Student: What is the target, and where does the binder sit?

Tutor: It is a winged helix-turn-helix transcriptional regulator from an unclassified Streptomyces, possibly just one domain. A nanobody sits against the end of a helix and neighbouring loops. Every structure and outcome here is a computer prediction, not a laboratory measurement.

Student: The target sequence is: MTIAKDGPRLRSVQVADELRKELDAGKYVPGKKMPSIKDLAERFDVAEETVKKGLATLREERRIFSVPNRGHFVVDPDSEAGEATAGREDVLELISALRSEVRELNTRVAQLEERIDSGDA

The starting nanobody, numbered sequentially rather than by an antibody scheme, is: QVQLQESGGGLVQAGGSLRLSCAASGSSGIIILSGWYRQAPGKEREFVAAILSDGSTSYADSVKGRFTISRDNAKNTVYLQMNSLKPEDTAVYYCAVRDDSQPYRYYWGQGTQVTVSS

Folding the sequences together gives this model.
């Protein structure tokens, strides 16, 4: 997408508007990292400071959040305080592990019940 | 509250085609975005395609011209037609929807495996 350098709107506002459009269209995965400031500056053909200002607008709108030394991330509404969507994958792994443990426990309970029912003393 | 059922994945030769389906149920609101995302082993989940309630579509650059997203509102079902498949399209494909009842919340499916052999 192209940023108009001589248009009536500030270039930083145009950057924010384009990124908001892409966020609304689902182009960025909730909880995952946004493209770097350098990559966005190259993509939009603008200074990095212009990108920083555009990202600041999106942070104020709570569409993205910043993690020191790691960059900007897409807000996930299912995650308070900006926890990443990696928590969803971790939850699925935990559920799988819990299912395995429950399955094992059920087997052990069934074995114990069999011993009680059979009268093994 | 929204439940998604994906289908249509499988194994296919490079150059082949697959059609993924995602049926949505349990929505109390209007579905405003339906999309497909994918995650290859060792990679982060990435955007593939989306269709908005106004009918507008968007695609990742890597799939433009090969993949087509469409929707059947009567069935609350979104489709991803995948043509000219490449080994790099191999991934688990996830359906996602967003309805108007919650701001920006996504509901995700369980995923369906697509494997493209060379």
């Amino acid at each position: 997408m192209t940023i108009a350098k001589d248009g009536p709107r500030l270039r930083s506002v145009q950057v924010a508007d384009e990124l908001r459009k892409e966020l609304d269209a689902g182009k960025y995965v909730p909880g995952k990292k946004m493209p770097s400031i350098k990559d966005l500056a190259e993509r939009f053909d603008v200074a990095e400071e212009t990108v920083k200002k555009g990202l600041a607008t999106l942070r104020e709108e709570r569409r993205i959040f910043s993690v020191p030394n790691r960059g900007h991330f897409v807000v996930d509404p299912d995650s308070e305080a900006g926890e990443a969507t990696a928590g969803r994958e971790d939850v699925l792994e935990l559920i799988s592990a819990l299912r395995s443990e429950v399955r094992e426990l059920n087997t052990r309970v069934a074995q114990l019940e069999e011993r009680i029912d059979s009268g093994d003393a | 509250q929204v439940q998604l059922q994906e289908s249509g994945g499988g194994l296919v030769q490079a150059g082949g085609s697959l059609r993924l389906s995602c049926a949505a149920s349990g929505s109390s609101g209007i579905i405003i975005l339906s999309g497909w995302y994918r995650q290859a082993p060792g990679k982060e989940r990435e955007f593939v395609a989306a269709i908005l309630s106004d009918g507008s579509t968007s695609y990742a650059d890597s799939v433009k011209g090969r993949f087509t997203i469409s929707r059947d509102n009567a069935k609350n079902t979104v489709y991803l037609q995948m043509n000219s498949l490449k080994p790099e399209d191999t991934a688990v494909y996830y359906c996602a929807v967003r309805d108007d009842s919650q701001p920006y919340r996504y509901y995700w499916g369980q995923g369906t495996q697509v494997t493209v052999s060379s």

How does the nanobody edit Tyr104→Gly, in CDR3, fare?

Tutor: It is predicted to fare far worse than the start, which remains the working design. Tyr104 rests against the target's Arg63. Glycine offers no side chain to do that, and the mutant has no reliable placement on the target.

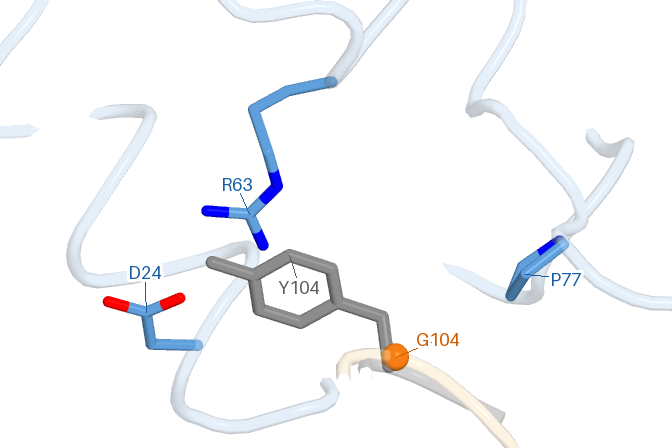
Tyr104→Gly near the target's Asp24, Arg63 and Pro77, with the old side chain gray, the new orange and target residues blue. Here and below, any dashes link polar atoms that lie close in one sampled model; the description keeps to bonds found in a majority of the models.

Student: What does Ser58→Thr/Arg98→Lys do to the interaction?

Tutor: It loosens the predicted interaction. In CDR3, Arg98 hydrogen-bonds to the backbone of target Asp24, which lysine only brushes. In CDR2, Ser58 grazes target Ala25 and Lys27, and threonine grazes only Ala25. The lost hydrogen bond is a plausible cause, but the edits come together.

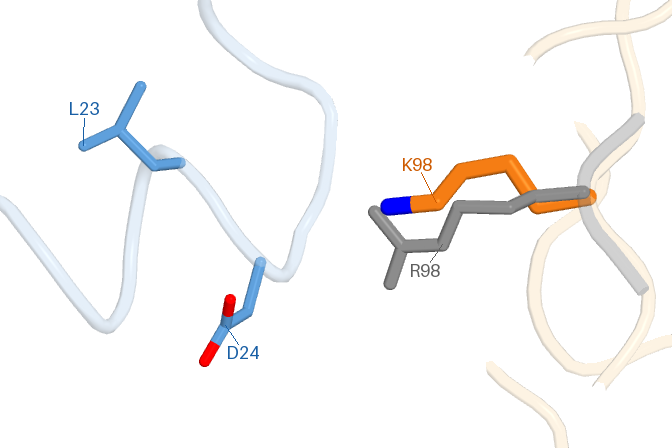
Arg98→Lys beside the target's Leu23 and Asp24.

Student: Does Arg105→Gly make a weaker binder?

Tutor: Yes, a much weaker one is predicted. This CDR3 arginine lies against target Asp78 and forms a salt bridge with it. Glycine gives up both charge and reach, and no dependable complex emerges.

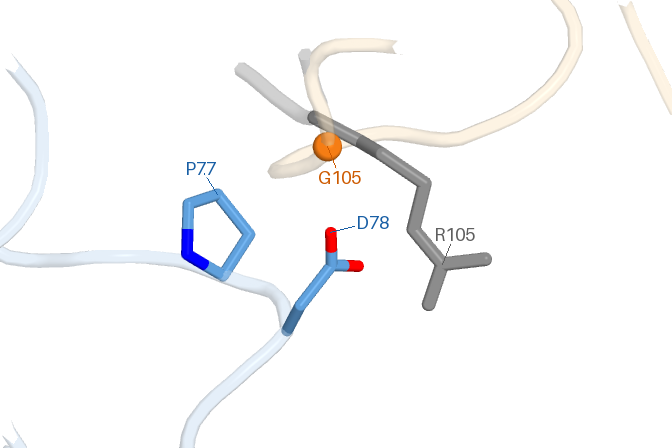
Arg105→Gly, laid onto the earlier pose, near the target's Pro77 and Asp78.

Student: How does Tyr106→Ile compare with the working design?

Tutor: Far worse, by prediction. Tyr106, also in CDR3, sits against target Pro30, whereas the mutant's position is uncertain. Aromatic faces pair well with proline rings, so branched isoleucine may be the wrong shape despite being hydrophobic.

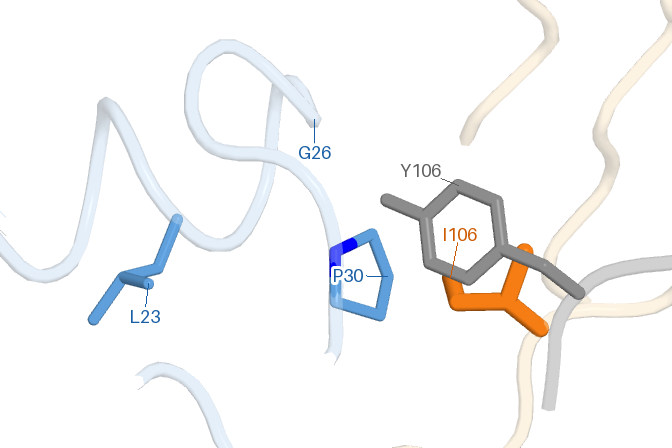
Tyr106→Ile near the target's Leu23, Gly26 and Pro30.

Student: What does Ile30→Thr/Thr57→Ile do?

Tutor: It tightens the modelled interaction, and this mutant becomes the working design. Neither nanobody position, 30 in CDR1 or 57 in CDR2, steadily touches the target before or after, so the contacts don't explain the gain.

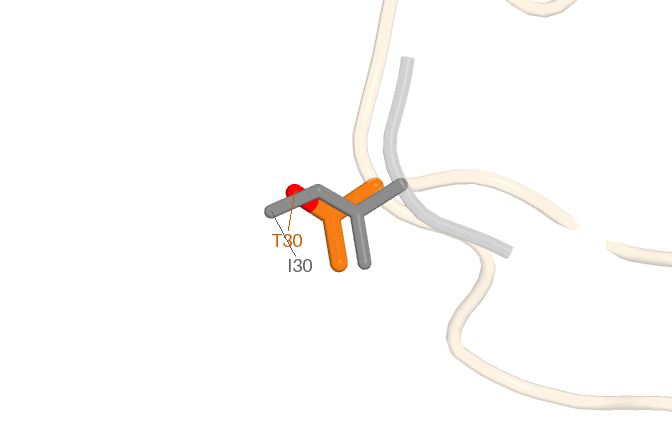
Ile30→Thr, with no target residue close enough to draw.

Student: Is Ser58→Ala/Tyr106→Leu a weaker binder?

Tutor: Yes, far weaker in prediction, with no trustworthy placement. The edits remove a hydroxyl near target Ala25 and Lys27 and the ring against Pro30. Leucine's result echoes isoleucine's, although alanine could contribute.

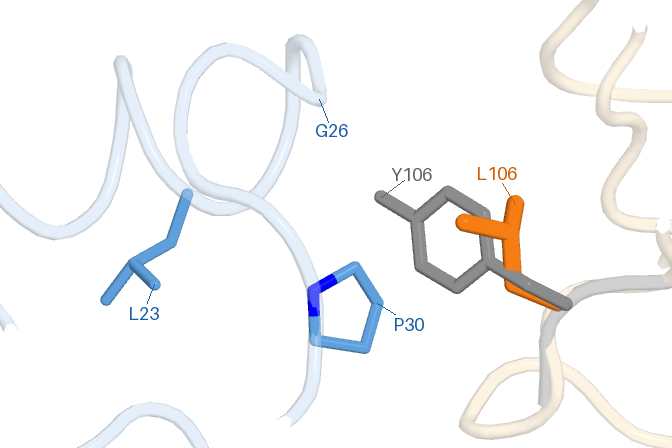
Tyr106→Leu, overlaid on the earlier pose, near the target's Leu23, Gly26 and Pro30.

Student: How does Leu52→Tyr/Tyr106→Ile fare?

Tutor: It is expected to fare far worse. Leu52 in CDR2 rests on target Ala25, but the mutant's contacts can't be established. Tyr106→Ile is already very costly alone, so we learn little about tyrosine at 52.

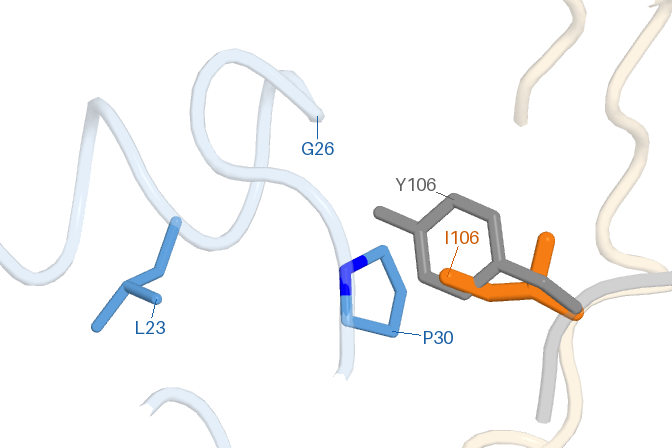
Tyr106→Ile, laid onto the earlier pose, beside the target's Leu23, Gly26 and Pro30.

Student: What happens to the interaction with Leu52→Phe/Ser58→Gly?

Tutor: It is predicted to loosen greatly, leaving no clear binding arrangement. Phenylalanine might crowd target Ala25 where leucine fits, or glycine might make CDR2 too flexible while dropping serine's light contacts. We can't separate the two.

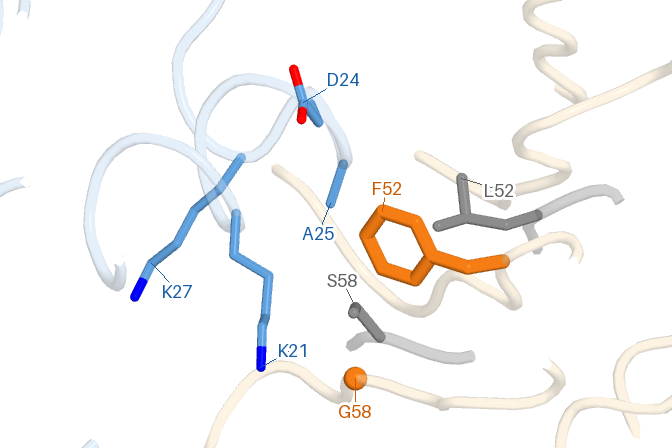
Leu52→Phe/Ser58→Gly near the target's Lys21, Asp24, Ala25 and Lys27.

Student: Does Leu52→Phe/Tyr106→Lys weaken the binder?

Tutor: Yes, predicted binding is much weaker, and the placement is unresolved. The residues facing target Ala25 and Pro30 both change. A flexible, charged lysine seems a poor substitute for a ring against proline, but phenylalanine may share the blame.

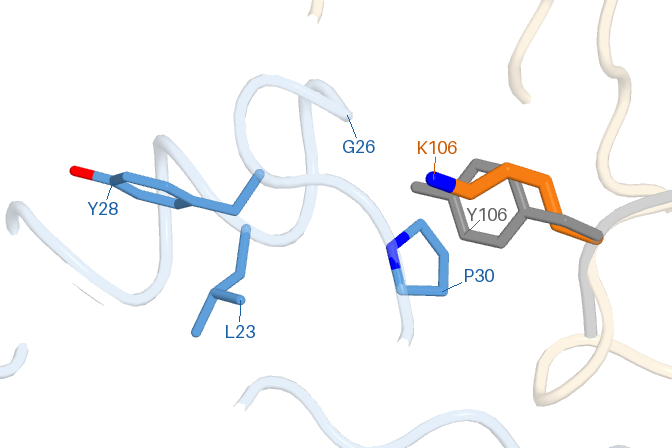
Tyr106→Lys, superposed on the earlier pose, near the target's Leu23, Gly26, Tyr28 and Pro30.

Student: How does Leu33→Val/Tyr104→Trp compare?

Tutor: It fares far worse in the model, with no convincing fit. Leu33 in CDR1 touches target Ala25, which shorter valine may not reach. Tryptophan may also be too bulky for tyrosine's place beside Arg63. Either or both could matter.

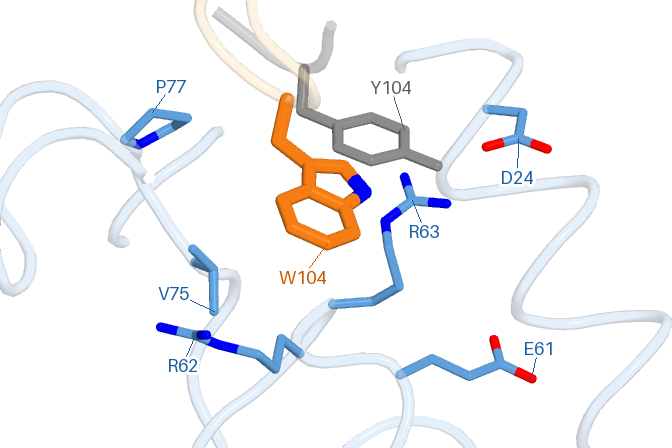
Tyr104→Trp, laid onto the earlier pose, near target residues including Asp24, Arg62, Arg63 and Pro77.

Student: What does Tyr104→His do?

Tutor: It tightens the predicted interaction and joins the working design. Histidine lies against target Arg63, as tyrosine does. Taken with glycine and tryptophan, this suggests that a compact ring suits the spot, though the shared contact doesn't explain histidine's advantage.

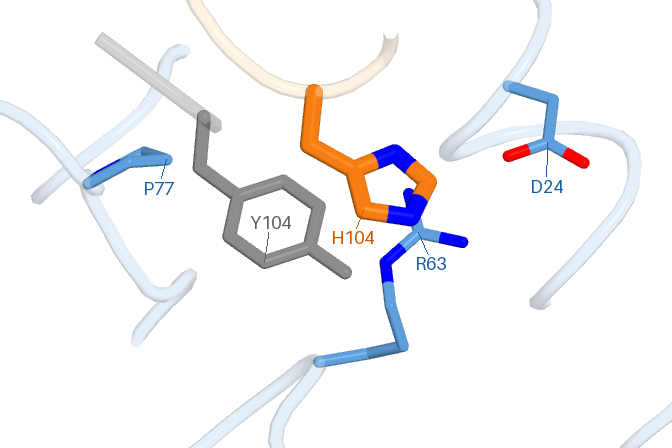
Tyr104→His near the target's Asp24, Arg63 and Pro77.

Student: Is Leu52→Met/Arg105→Tyr weaker?

Tutor: Yes, it is computed to be far weaker. Methionine keeps leucine's contact with target Ala25, and tyrosine still touches Asp78, but the salt bridge is gone. Nanobody Arg98 also ceases to sit near the like-charged target Arg63, yet any relief is evidently insufficient. I suspect the lost bridge, without clearing methionine.

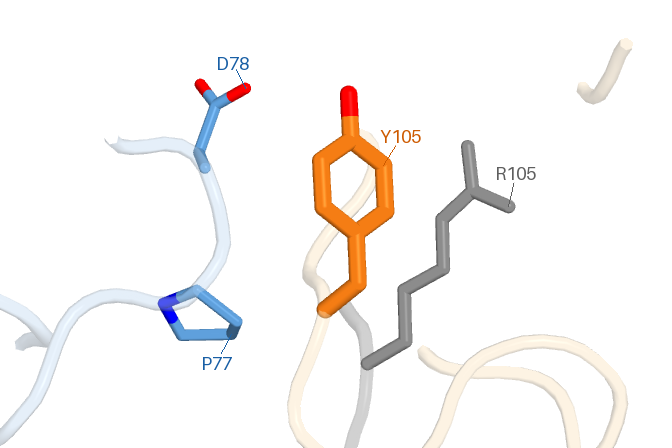
Arg105→Tyr beside the target's Pro77 and Asp78.

Student: How does Arg105→Met fare?

Tutor: Far worse, the prediction says. Methionine is long enough to touch target Asp78 and also meets Pro77, but it cannot form a salt bridge. Since glycine and tyrosine are uncharged too, the positive charge appears to matter more than merely filling the space.

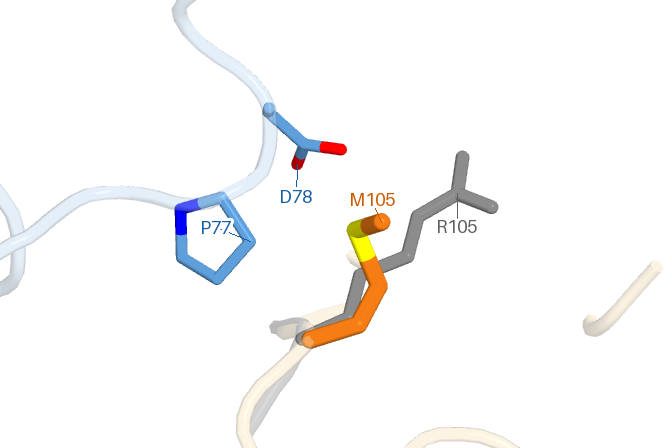
Arg105→Met beside the target's Pro77 and Asp78.

Student: What does Ala50→Phe/Tyr106→His do to the interaction?

Tutor: It loosens the modelled interaction severely, and no credible arrangement remains. Ala50 in CDR2 just grazes target Ala25, so phenylalanine might overfill that gap. Histidine keeps a ring for Pro30, but a smaller, more polar one. Neither edit is isolated.

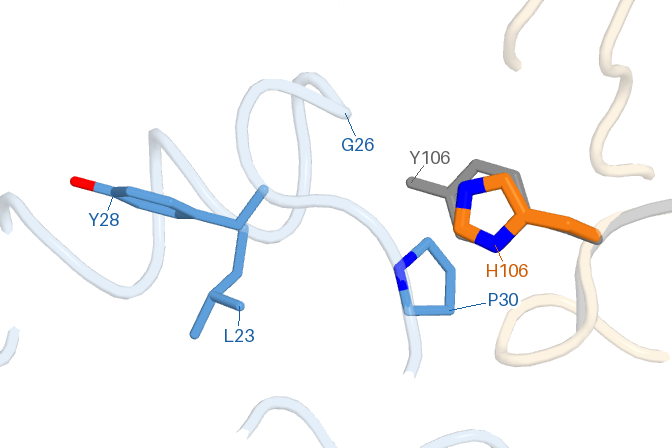
Tyr106→His, overlaid on the earlier pose, near the target's Leu23, Gly26, Tyr28 and Pro30.

Student: Does Ala50→Thr/Ser58→Tyr make a weaker binder?

Tutor: Not weaker; it is predicted to be stronger, and both edits enter the working design. Threonine turns alanine's faint contact into a hydrogen bond with the backbone of target Ala25. Ser58 by now rests against target Lys27, while tyrosine's broad ring covers both Lys27 and Ala25. Either gain, or both, could be responsible.

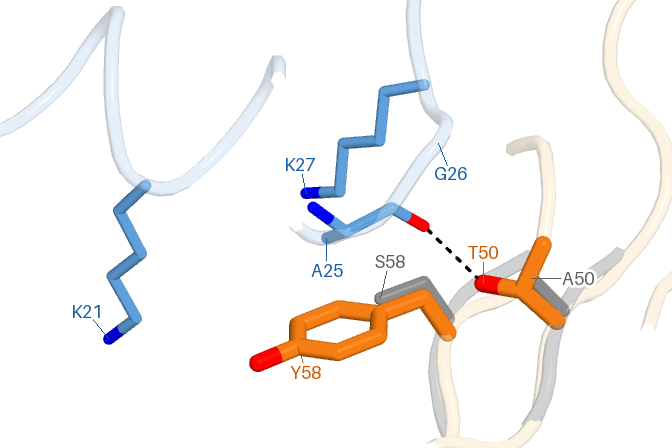
Ala50→Thr/Ser58→Tyr near the target's Lys21, Ala25, Gly26 and Lys27.

Student: How does Arg98→Lys fare by itself?

Tutor: It is predicted to fare worse. In the working design, Arg98 lies against target Asp24 and hydrogen-bonds to the backbones of Leu23 and Asp24. Lysine loses these contacts while keeping a positive charge near target Arg63. Arginine's forked tip probably reaches the carbonyls at this helix end in a way lysine's amine cannot.

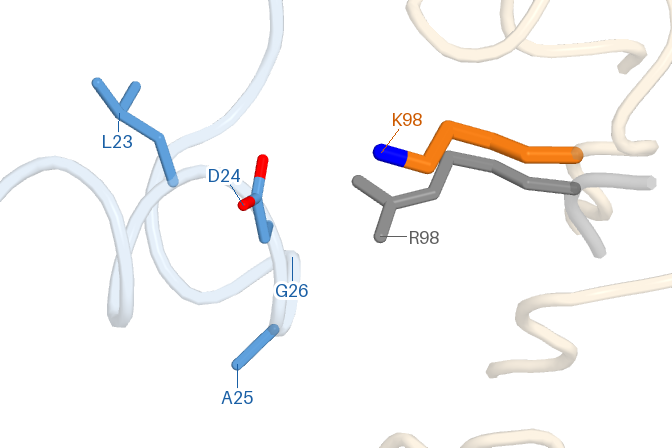
Arg98→Lys near the target's Leu23, Asp24, Ala25 and Gly26.

Student: What does Arg98→Lys/His104→Tyr do?

Tutor: It loosens the predicted interaction. Lysine merely skims target Asp24, without arginine's backbone hydrogen bonds, while tyrosine takes over histidine's contact with Arg63. Each residue is also the less favored choice when compared singly.

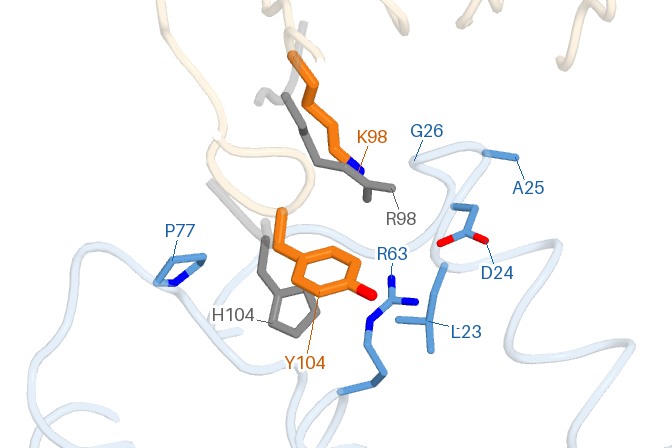
Arg98→Lys/His104→Tyr near target residues including Leu23, Asp24, Arg63 and Pro77.

Student: Which design is best overall?

Tutor: The one carrying Ile30→Thr/Ala50→Thr/Thr57→Ile/Ser58→Tyr/Tyr104→His. It is predicted to bind far better than the start, and its modelled interface is a confident one.

Its sequence is: QVQLQESGGGLVQAGGSLRLSCAASGSSGTIILSGWYRQAPGKEREFVATILSDGSIYYADSVKGRFTISRDNAKNTVYLQMNSLKPEDTAVYYCAVRDDSQPHRYYWGQGTQVTVSS

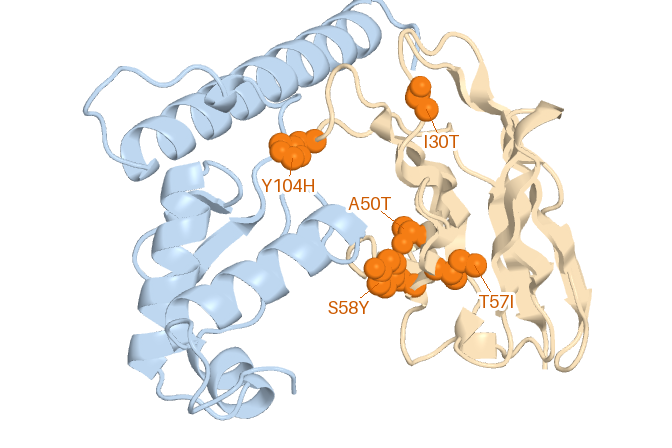
The final complex, with the target pale blue, the nanobody pale orange and side chains that differ from the start as orange spheres.

Student: So what does this target want from a binder?

Tutor: In CDR3, the predictions favor arginine at 105 to pair with target Asp78, arginine at 98 to hydrogen-bond to the Leu23 and Asp24 backbone, tyrosine at 106 against Pro30, and a compact ring at 104, preferably histidine, against Arg63.

Around target Ala25 and Lys27, they favor threonine at 50 together with tyrosine at 58. The leucines at 33 and 52 are worth retaining, although neither is tested alone. Thr30 and Ile57 help as a pair for reasons the contacts don't reveal.

The nanobody's framework completes the modelled interface, though no mutant probes it. Tyr37 hydrogen-bonds to the backbone of target Gly26 and touches Val29, while Phe47 meets Lys27, Trp108 meets Pro30 and Glu44 meets Lys32.

The predictions argue against uncharged residues at 105, lysine at 98, glycine at 104 and giving up the tyrosine at 106. More tentatively, since these appear only in paired edits, they discourage large rings at 50 and 52 and tryptophan at 104.